# A nanobody against RaiA, substitution by substitution

The starting design was a 116-residue nanobody (VHH) modelled against the ribosome-associated translation inhibitor RaiA from Actinomycetota, possibly just one domain of that protein.

Target sequence: MRIEVRGRNVEVTDEMREQVTQKFKRIGQQLSPLARVEVVLSEEQNPAIADKCVAEATLQMKGATLHAHEATPEMTHTIHELAEDVGRQVKRHREKRRKRSRTRRLVNEMRGRPPGGASASL

Starting nanobody: QVQLVESGGGLVQPRGSLRLSCAASGFVSYIAMMSWYRQAPGKEREMVSTILISKGRTNYSDSVKGRFTISRDNAKNTVYLHMNSLKPEDTAVYYCNAHTMYGDPWGQGTQVTVSS

Backbone model:
């Protein structure tokens, strides 16, 4: 999985980049190597806003685009919460795909179609 | 791109109540936080309330705490500001703001006037 980390109103330190990369590399192990995630780290500029450390992710994968966002007072916590949310969404998506694939195989077997064939009858 | 449209402003008596709405459209899945701000004539724009979209955690300025409540309806992509026990000092243009991956758009504002 390709992982891009970008800052908006915040300097992305090597530590922040390493934390994001490590967390999302684990998530990417469940996905195609063609999957891509952009993570944007930002700070809310208004001092009255306690949850100033914002992190957002857009994960592009086969058949879906997933979005997540989190904010807490501390960027380390925000990145952790973001990764947990993305991980849950990926798990939910993989379970839906597994069920659909099983159902398609059964239907194809009932109709005499070869399973997993490149049905270019698109 | 996110567009924000405020509504619900108007003229109200002291100790009255009013509900503001901020409807979001466009790339709404990019919104991490929505906020209400207000600006009285001759004053700087100030934060009134915030809500985190994912977890629903809210914050309030001290001047409105206990009188105002922010809430969300994610199905409608709308945030509300329920204003109770209104005071003449609450007279301002109220603005909706969103914190997103690509920018922090503002609505056009809605006027709230609390008259004696």
């Amino acid at each position: 999985m390709r992982i891009e980390v970008r800052g908006r109103n915040v300097e992305v330190t090597d530590e922040m980049r390493e934390q994001v990369t490590q967390k999302f590399k684990r998530i990417g192990q469940q996905l195609s190597p063609l999957a891509r995630v952009e993570v944007v780290l930002s700070e809310e500029q208004n001092p009255a806003i306690a949850d100033k450390c914002v992190a957002e992710a857009t994960l592009q994968m086969k058949g879906a685009t997933l979005h997540a966002h989190e904010a807490t007072p501390e960027m380390t916590h925000t990145i952790h919460e973001l990764a947990e949310d993305v991980g849950r969404q990926v798990k939910r998506h993989r379970e839906k795909r597994r069920k659909r694939s099983r159902t398609r195989r059964l239907v194809n077997e009932m109709r005499g179609r070869p399973p997993g064939g490149a049905s270019a009858s698109l | 791109q996110v567009q924000l449209v405020e509504s619900g402003g108007g003229l109200v008596q002291p100790r009255g109540s009013l509900r503001l709405s901020c409807a979001a459209s466009g790339f709404v899945s990019y919104i991490a936080m929505m906020s209400w701000y207000r600006q009285a004539p001759g004053k700087e724009r100030e934060m009134v309330s915030t809500i985190l979209i994912s977890k629903g955690r809210t914050n309030y300025s001290d001047s409105v705490k206990g009188r105002f409540t922010i809430s969300r309806d994610n199905a409608k992509n709308t945030v509300y500001l329920h204003m109770n026990s209104l005071k003449p000092e609450d007279t301002a243009v109220y603005y909706c703001n969103a914190h997103t991956m690509y920018g922090d758009p503002w609505g056009q504002g809605t006027q709230v006037t609390v008259s004696s």

Residues are numbered sequentially along each chain, not by an antibody scheme. All structures and binding effects here are model predictions, and experiments might show something different.

The nanobody lay across the target's β-strands and an adjoining loop. CDR1 rested against target His67 and His69. CDR2 covered target Ile49, Asp51 and Ala71 and reached Glu81 on a helix, while CDR3 met a polar stretch including target Arg8, Glu38, Glu44 and Glu56. A script chose the substitutions, and each variant was built on the baseline, the best design up to that point.

## The three binding loops

The first variant, p.Ser29Asp/p.Tyr30Phe, changed neighbouring CDR1 residues that both leaned on target His67. Bearing these substitutions, the binder was predicted to bind much less strongly. It could not be placed reliably on the target. The new charge or the missing tyrosine hydroxyl may have been responsible, but the pair did not separate them.

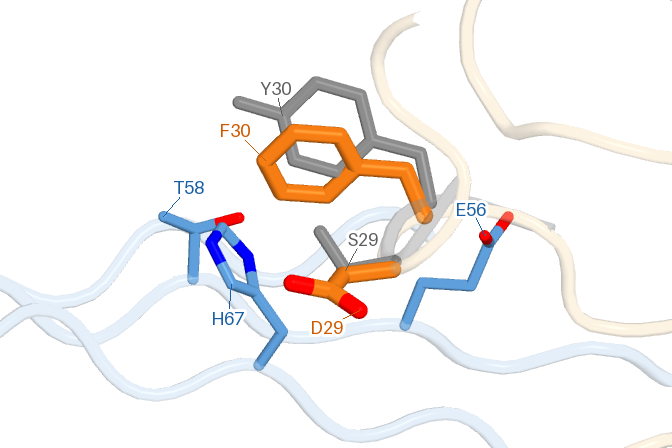
Binder p.Ser29Asp/p.Tyr30Phe is overlaid on the earlier pose near target Glu56, Thr58 and His67, with old side chains gray, new ones orange and target residues blue. These views use one predicted model apiece and draw its polar contacts as dashes; the discussion ignores those that don't recur across predictions.

In p.Leu52Phe/p.Asp104Leu, the original CDR2 leucine touched target Asp51 and Ala71, and the CDR3 aspartate formed a salt bridge with target Arg8 while sitting near the like-charged Glu44. Introducing the pair increased predicted affinity, and it became the baseline. Binder Phe52 additionally reached target Ile49, whereas Leu104 only grazed Arg8. Nearby, binder Asn59 replaced Met33 against Ile49, and binder His99 gained a hydrogen bond to target Glu56 but left Val54. Broader nonpolar contact and relief of repulsion could each have outweighed the lost salt bridge.

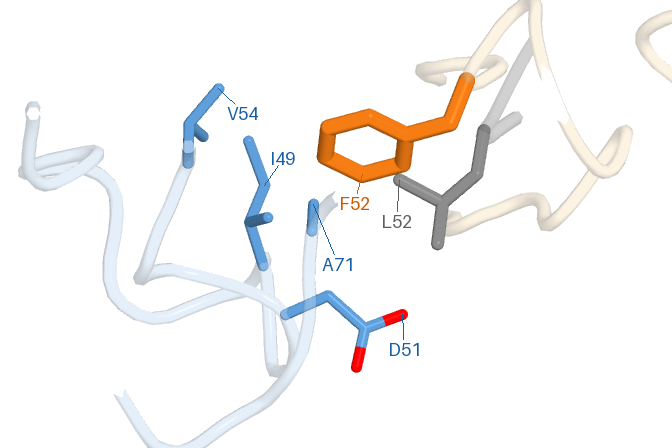
Binder p.Leu52Phe is shown with target Ile49, Asp51, Val54 and Ala71.

Next, p.Met101Ala/p.Tyr102Asn shortened the CDR3 tip. Binder Met101 had hydrogen-bonded through its backbone to target Arg6, Arg8 and Glu56 while lying across Glu38, Val40 and Glu56 to Thr58, and binder Tyr102 had hydrogen-bonded to Glu38. Taken together, the changes appeared to disfavor binding strongly in the model, and no dependable pose emerged. Alanine probably covered too little surface, and asparagine may have fallen short of the glutamate.

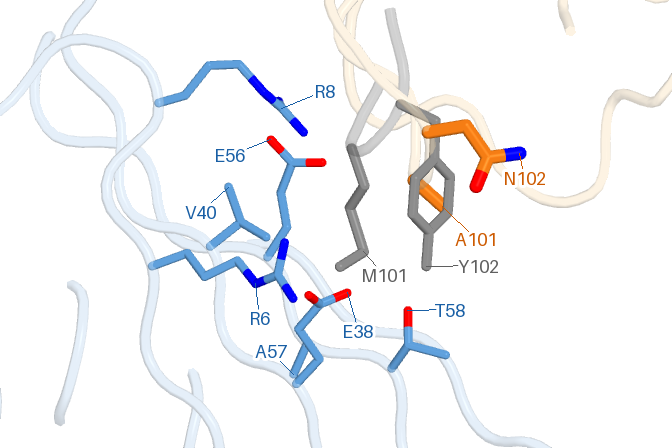
Binder p.Met101Ala/p.Tyr102Asn is shown with target Arg6, Arg8, Glu38, Val40 and Glu56.

The variant p.Ile31Leu/p.Phe52Pro altered a CDR1 residue whose backbone bonded to target His69, along with the ring against target Ile49, Asp51 and Ala71. Predicted binding was severely impaired, and the binder's position became uncertain. Proline removed the ring and may have distorted CDR2, while leucine's different branching could have shifted CDR1.

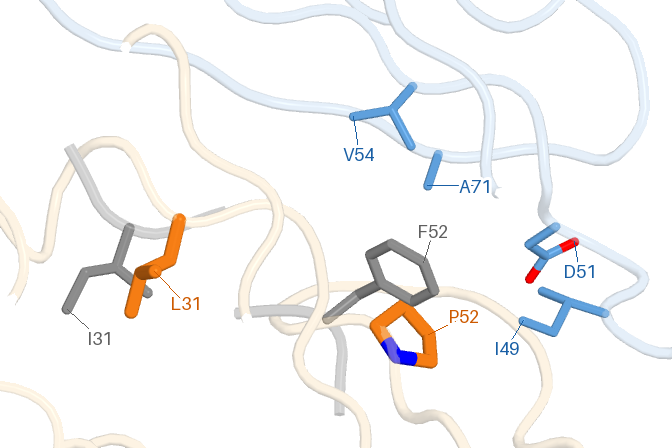
Binder p.Phe52Pro/p.Ile31Leu is shown with target Ile49, Asp51, Val54 and Ala71.

Both residues replaced in p.Ile31Thr/p.Thr100Arg had made backbone hydrogen bonds, Ile31 to target His69 and Thr100 to target Arg8. The predicted outcome was a large loss of affinity, with no trustworthy pose. Side chains help position the backbone, so either change could have disturbed these bonds, and the new arginine may also have been repelled by Arg8.

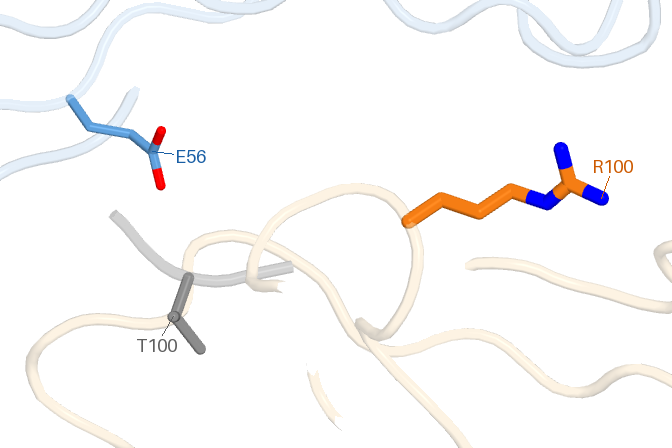
Binder p.Thr100Arg is overlaid on the earlier pose near target Glu56.

## Binder position 52 and the CDR3 tip

With p.Phe52Leu/p.Tyr102Phe, the ring against target Ile49, Asp51 and Ala71 reverted to leucine, and the CDR3 tyrosine bonded to target Glu38 lost its hydroxyl. This binder was expected to bind far less strongly and had no reliable placement. Since leucine had been compatible with the starting pose, suspicion fell partly on the missing hydroxyl, though it was not tested alone.

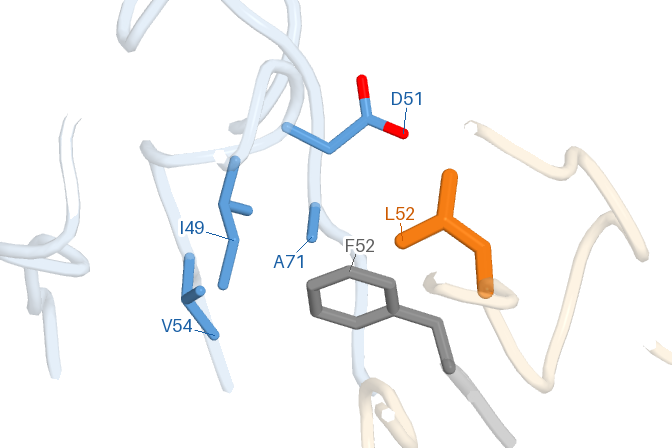
Binder p.Phe52Leu is shown with target Ile49, Asp51, Val54 and Ala71.

The same reversion recurred in p.Phe52Leu/p.Thr100Val, now with a change to the threonine whose backbone bonded to target Arg8. Introducing these sharply decreased computed affinity and left the pose unresolved. Valine has threonine's shape without its hydroxyl, which may have helped organize CDR3, but the smaller residue at 52 could also have contributed.

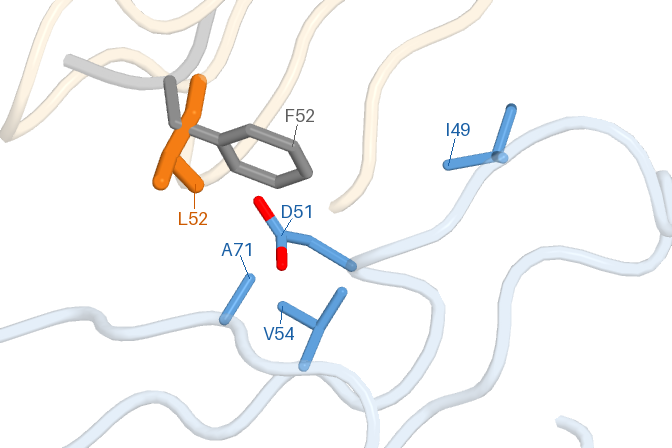
The p.Phe52Leu substitution of this variant is shown amid target Ile49, Asp51, Val54 and Ala71.

## CDR1 and CDR2 beside target His67 and His69

In the baseline, binder Ser29 touched and hydrogen-bonded to target His67, and binder Ile53 rested on target His69. Replacing both, p.Ser29Phe/p.Ile53Glu appeared strongly unfavorable in the prediction. The model found no convincing arrangement. Phenylalanine could not make serine's side-chain hydrogen bond, and glutamate put a charge where a nonpolar contact had been.

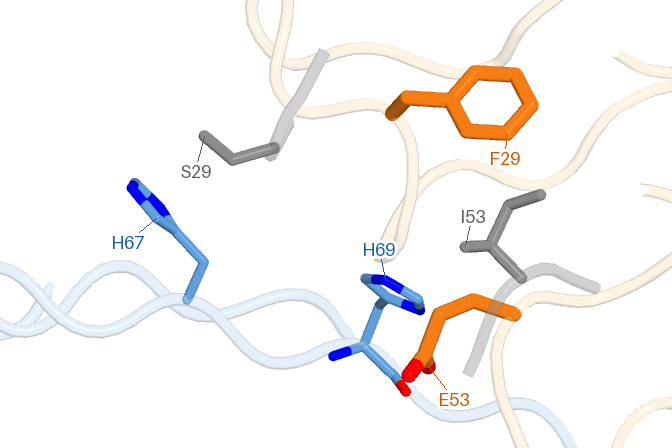
Binder p.Ile53Glu/p.Ser29Phe is overlaid on the earlier pose beside target His67 and His69.

The pair p.Ile31Asp/p.Tyr102Asn revisited the residues hydrogen-bonded to target His69 and Glu38, respectively. Modelled binding was greatly impaired, without a settled pose. An aspartate would probably be unwelcome near target Glu56 and Glu70, although the tyrosine replacement had already featured in a loss.

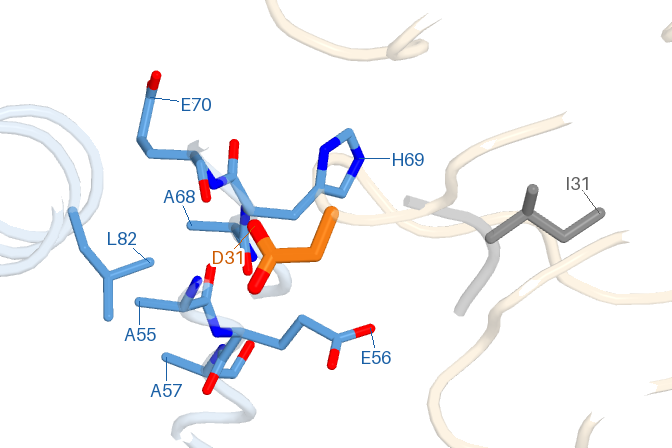
Binder p.Ile31Asp is overlaid on the earlier pose near target Glu56, His69, Glu70 and Leu82.

Then p.Ala32Glu/p.Thr50Trp enlarged a CDR1 alanine lying against target Glu56 and His69 and a CDR2 threonine touching target Ile49. The prediction was a large loss of affinity, and the complex could not be modelled with confidence. Crowding was plausible at either site, and binder Glu32 would have faced the like-charged Glu56.

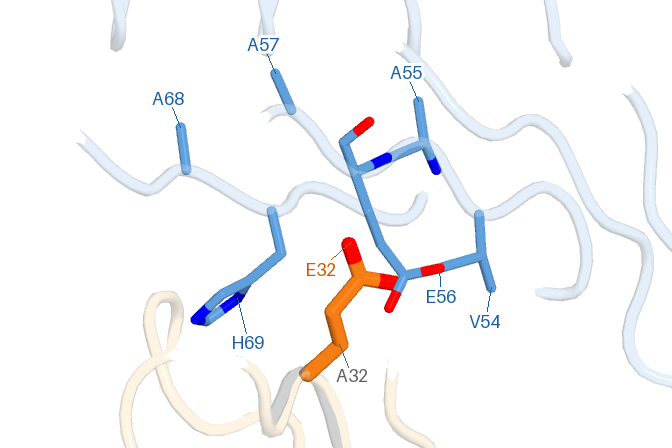
Binder p.Ala32Glu is overlaid on the earlier pose near target Val54, Glu56 and His69.

The variant p.Ser29Gln/p.Lys55Asn replaced the serine bonded to target His67 and a CDR2 lysine that formed salt bridges with target Glu70 and Glu81. Bearing these, the binder was predicted to bind much more weakly, with its orientation undetermined. Neutral asparagine could not preserve the salt bridges, and glutamine may have been too long for serine's place.

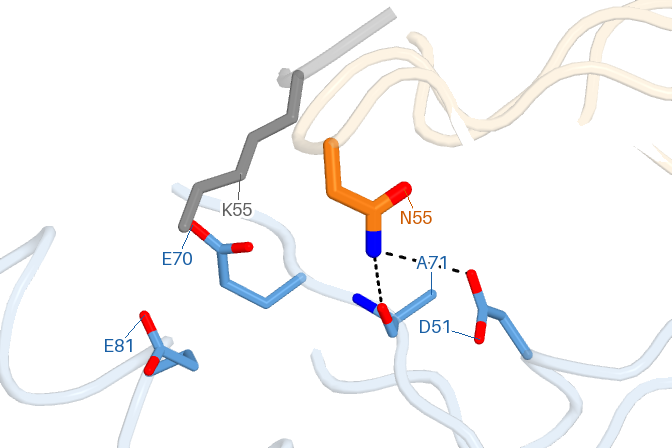
Binder p.Lys55Asn is shown with target Asp51, Glu70, Ala71 and Glu81.

In p.Tyr30Leu/p.Arg57Lys, the old CDR1 tyrosine lay against target His67, and the old CDR2 arginine touched target Asp51 and formed a salt bridge with it. Introducing the pair greatly increased predicted affinity, and it became the baseline. Binder Leu30 and Lys57 kept those same interactions, so the contacts did not explain the gain. Smaller side chains of suitable chemistry may simply have fitted more easily.

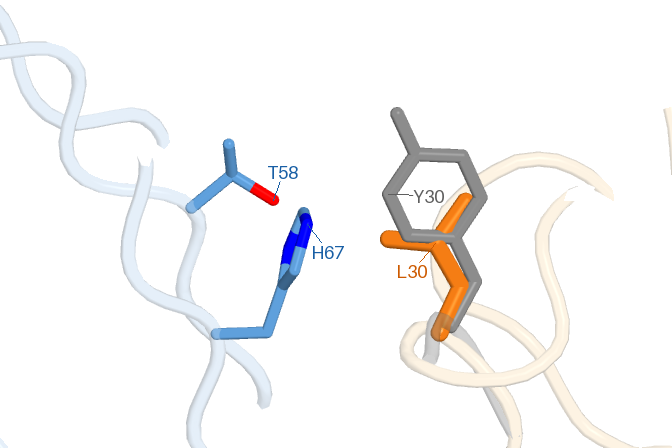
Binder p.Tyr30Leu is shown with target Thr58 and His67.

## CDR3 and its neighbours around target Arg8 and Glu44

Both positions in p.Thr100Val/p.Leu104Ala had faced target Arg8, the threonine through a backbone hydrogen bond and the leucine only glancingly. Together, the changes appeared to disfavor binding heavily in the model. Binder Val100 kept the backbone bond, and Ala104 made no lasting contact. Binder Met101 gained contact with target Val39, while His99 lost its hydrogen bond to target Ser42. A subtle CDR3 shift was possible, but these differences hardly accounted for so large a loss.

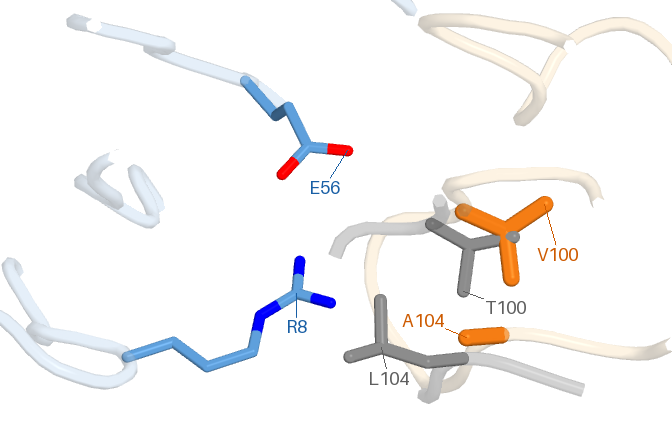
Binder p.Thr100Val/p.Leu104Ala is shown with target Arg8 and Glu56.

The variant p.Phe52Tyr/p.Leu104Ser added a hydroxyl to the ring against target Ile49, Asp51 and Ala71 and replaced the leucine skimming target Arg8. Predicted binding was roughly preserved, and the baseline stayed. Binder Tyr52 kept the ring's contacts, reached target Val54 and hydrogen-bonded to the backbone of Asp51. Binder Ser104 had no persistent partner, and His99 again lost its bond to target Ser42. Gains and losses may have cancelled, and that lost bond alone seemed unlikely to explain the preceding result.

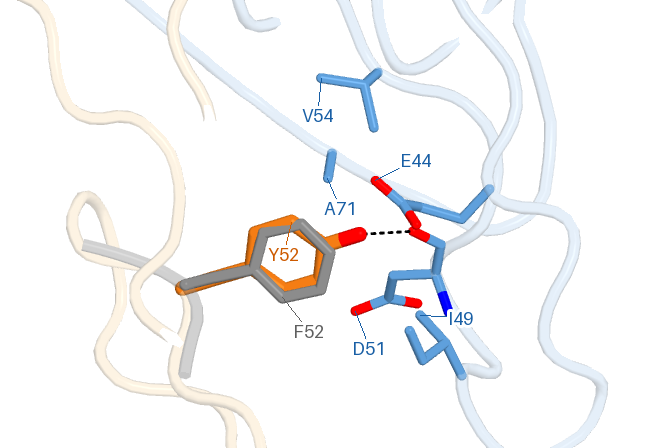
Binder p.Phe52Tyr is shown with target Glu44, Ile49, Asp51, Val54 and Ala71.

Before p.Asn59Met/p.His99Arg, the CDR2 asparagine touched target Ile49, and the CDR3 histidine hydrogen-bonded to target Arg8, Ser42, Glu44 and Glu56. The computed outcome was a large loss of affinity. Binder Met59 touched target Ile49 and Ala50. Binder Arg99 kept the Ser42 bond, formed a salt bridge with Glu44 and touched Val54, but it gave up the Arg8 and Glu56 bonds and brought its charge close to Arg8. Either substitution could have carried the cost.

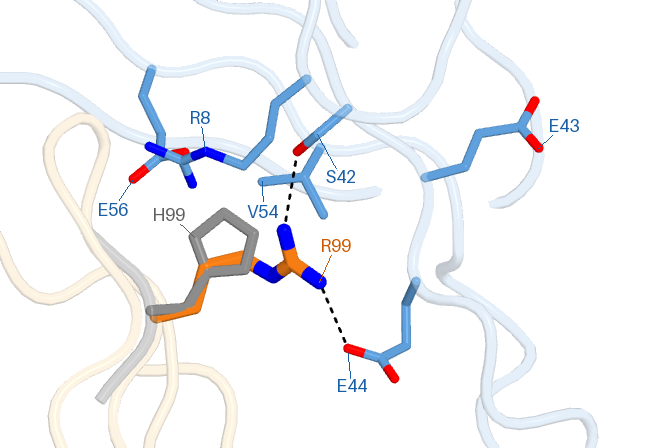
Binder p.His99Arg is shown with target Arg8, Ser42, Glu44, Val54 and Glu56.

In p.Met33Arg/p.His99Arg, the same histidine was replaced alongside a CDR1 methionine that rested on target Glu44. With these substitutions, the binder was predicted to bind more strongly, and it became the baseline. Both new arginines formed salt bridges with Glu44, although binder Arg99 still sat near target Arg8. Binder Met47 gained contact with target Ile49, and Asn59 bonded to the backbone of target Ala48.

Arg99 had thus appeared in both a loss and a gain. The added charge pairing at position 33, the retained Asn59, or both probably made the difference.

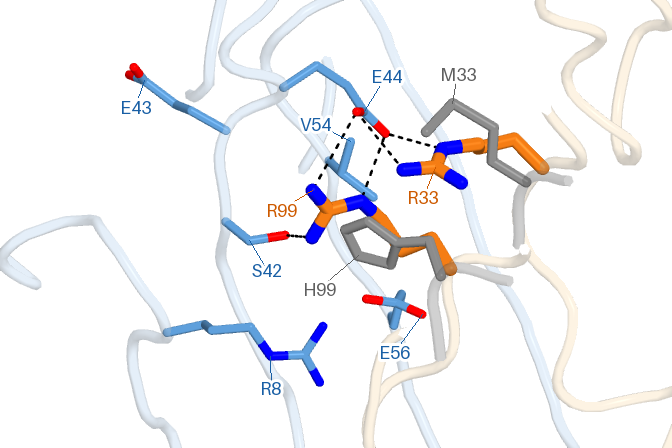
Binder p.His99Arg/p.Met33Arg is shown with target Arg8, Ser42, Glu44, Val54 and Glu56.

## The contacts along the target's strands

The pair p.Ala32Leu/p.Thr100Lys changed the alanine against target Glu56 and His69 and the threonine whose backbone bonded to target Arg8. Introducing it steeply decreased predicted affinity, and no credible pose remained. Leucine may have overfilled a tight space, while lysine added further positive charge near Arg8.

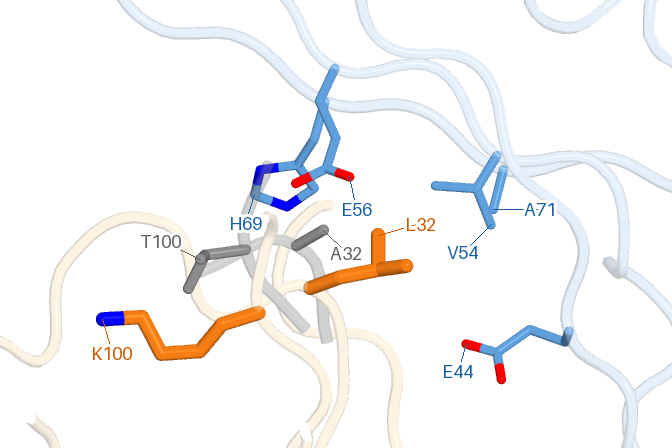
Binder p.Ala32Leu/p.Thr100Lys is shown with target Glu44, Val54, Glu56, His69 and Ala71.

Next, p.Phe52Trp/p.Tyr102Asn enlarged the ring against target Ile49, Asp51 and Ala71 and shortened the residue bonded to target Glu38. As a pair, these appeared strongly to disfavor modelled binding. Binder Trp52 kept Ile49 and Ala71 and reached target Glu44 and Val54, but left Asp51. Binder Asn102 lost Glu38 and only brushed target Arg8. Binder Met47 gained target Ala48, whereas Ser54 and Asn59 let go of target Glu70 and Ile49, respectively. The bulkier ring may have displaced CDR2, compounding the lost CDR3 bond.

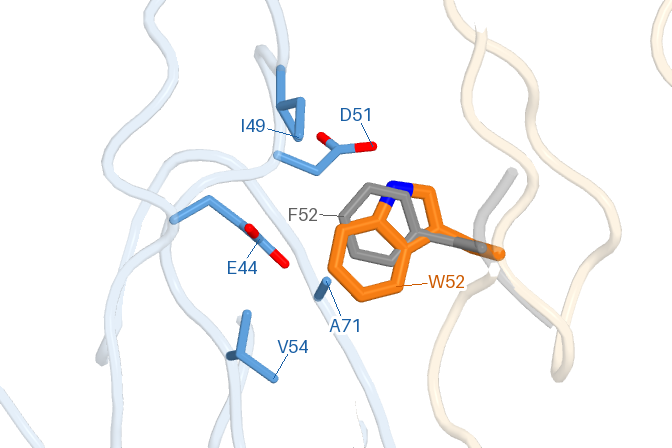
Binder p.Phe52Trp is shown with target Glu44, Ile49, Asp51, Val54 and Ala71.

With p.Leu30Glu/p.Ile53Thr, more polar residues replaced the leucine against target His67 and the isoleucine against target His69. Predicted binding was severely impaired, and the placement became unreliable. The histidine rings probably favored nonpolar neighbours, though neither substitution was isolated.

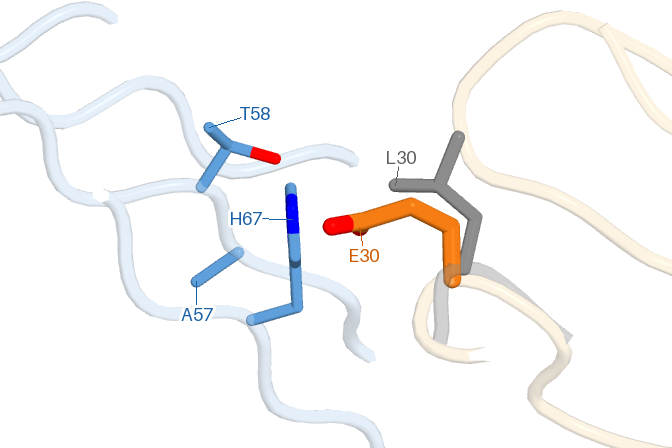
Binder p.Leu30Glu is overlaid on the earlier pose near target Ala57, Thr58 and His67.

## What this surface asks of a binder

The best design carried p.Tyr30Leu/p.Met33Arg/p.Leu52Phe/p.Arg57Lys/p.His99Arg/p.Asp104Leu. It was predicted to bind far better than the starting nanobody, with a confidently modelled interface.

Final nanobody: QVQLVESGGGLVQPRGSLRLSCAASGFVSLIARMSWYRQAPGKEREMVSTIFISKGKTNYSDSVKGRFTISRDNAKNTVYLHMNSLKPEDTAVYYCNARTMYGLPWGQGTQVTVSS

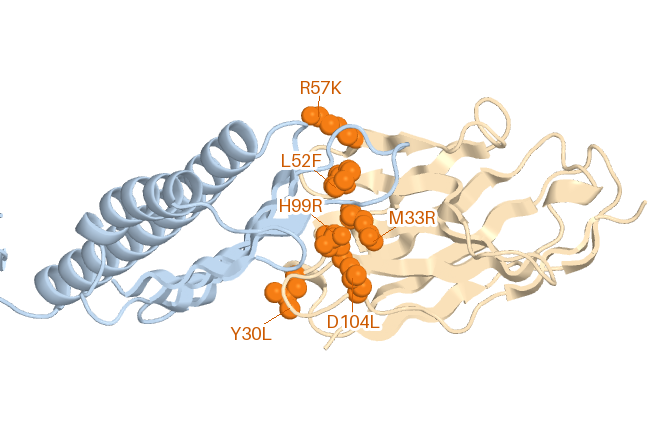
The final complex is shown with the target pale blue, the binder pale orange and the side chains that differ from the start as orange spheres.

Because substitutions came in pairs, preferences at single positions remained inferences. The predictions favored positive binder residues facing the target's acidic ones: Arg33 and Arg99 at Glu44, Lys55 at Glu70 and Glu81, and Lys57 at Asp51. They also favored nonpolar Leu30 and Ile53 against target His67 and His69, and phenylalanine, or possibly tyrosine, at binder position 52 beside target Ile49 and Ala71.

The models supported keeping binder Ser29 and Ala32 small, retaining Thr50 and Asn59 beside target Ile49, and preserving the backbone bonds of Ile31 and Thr100. At the CDR3 tip, they favored Met101 spread across the strands and the Tyr102 hydroxyl reaching target Glu38. Binder position 104 seemed to need no salt bridge.

The changes to avoid, according to the predictions, were acidic residues at binder positions 29 to 32 or 53, added bulk at 32 or 50, proline or tryptophan at 52, and positive charge at 100 or any other replacement in the stretch from Thr100 to Tyr102.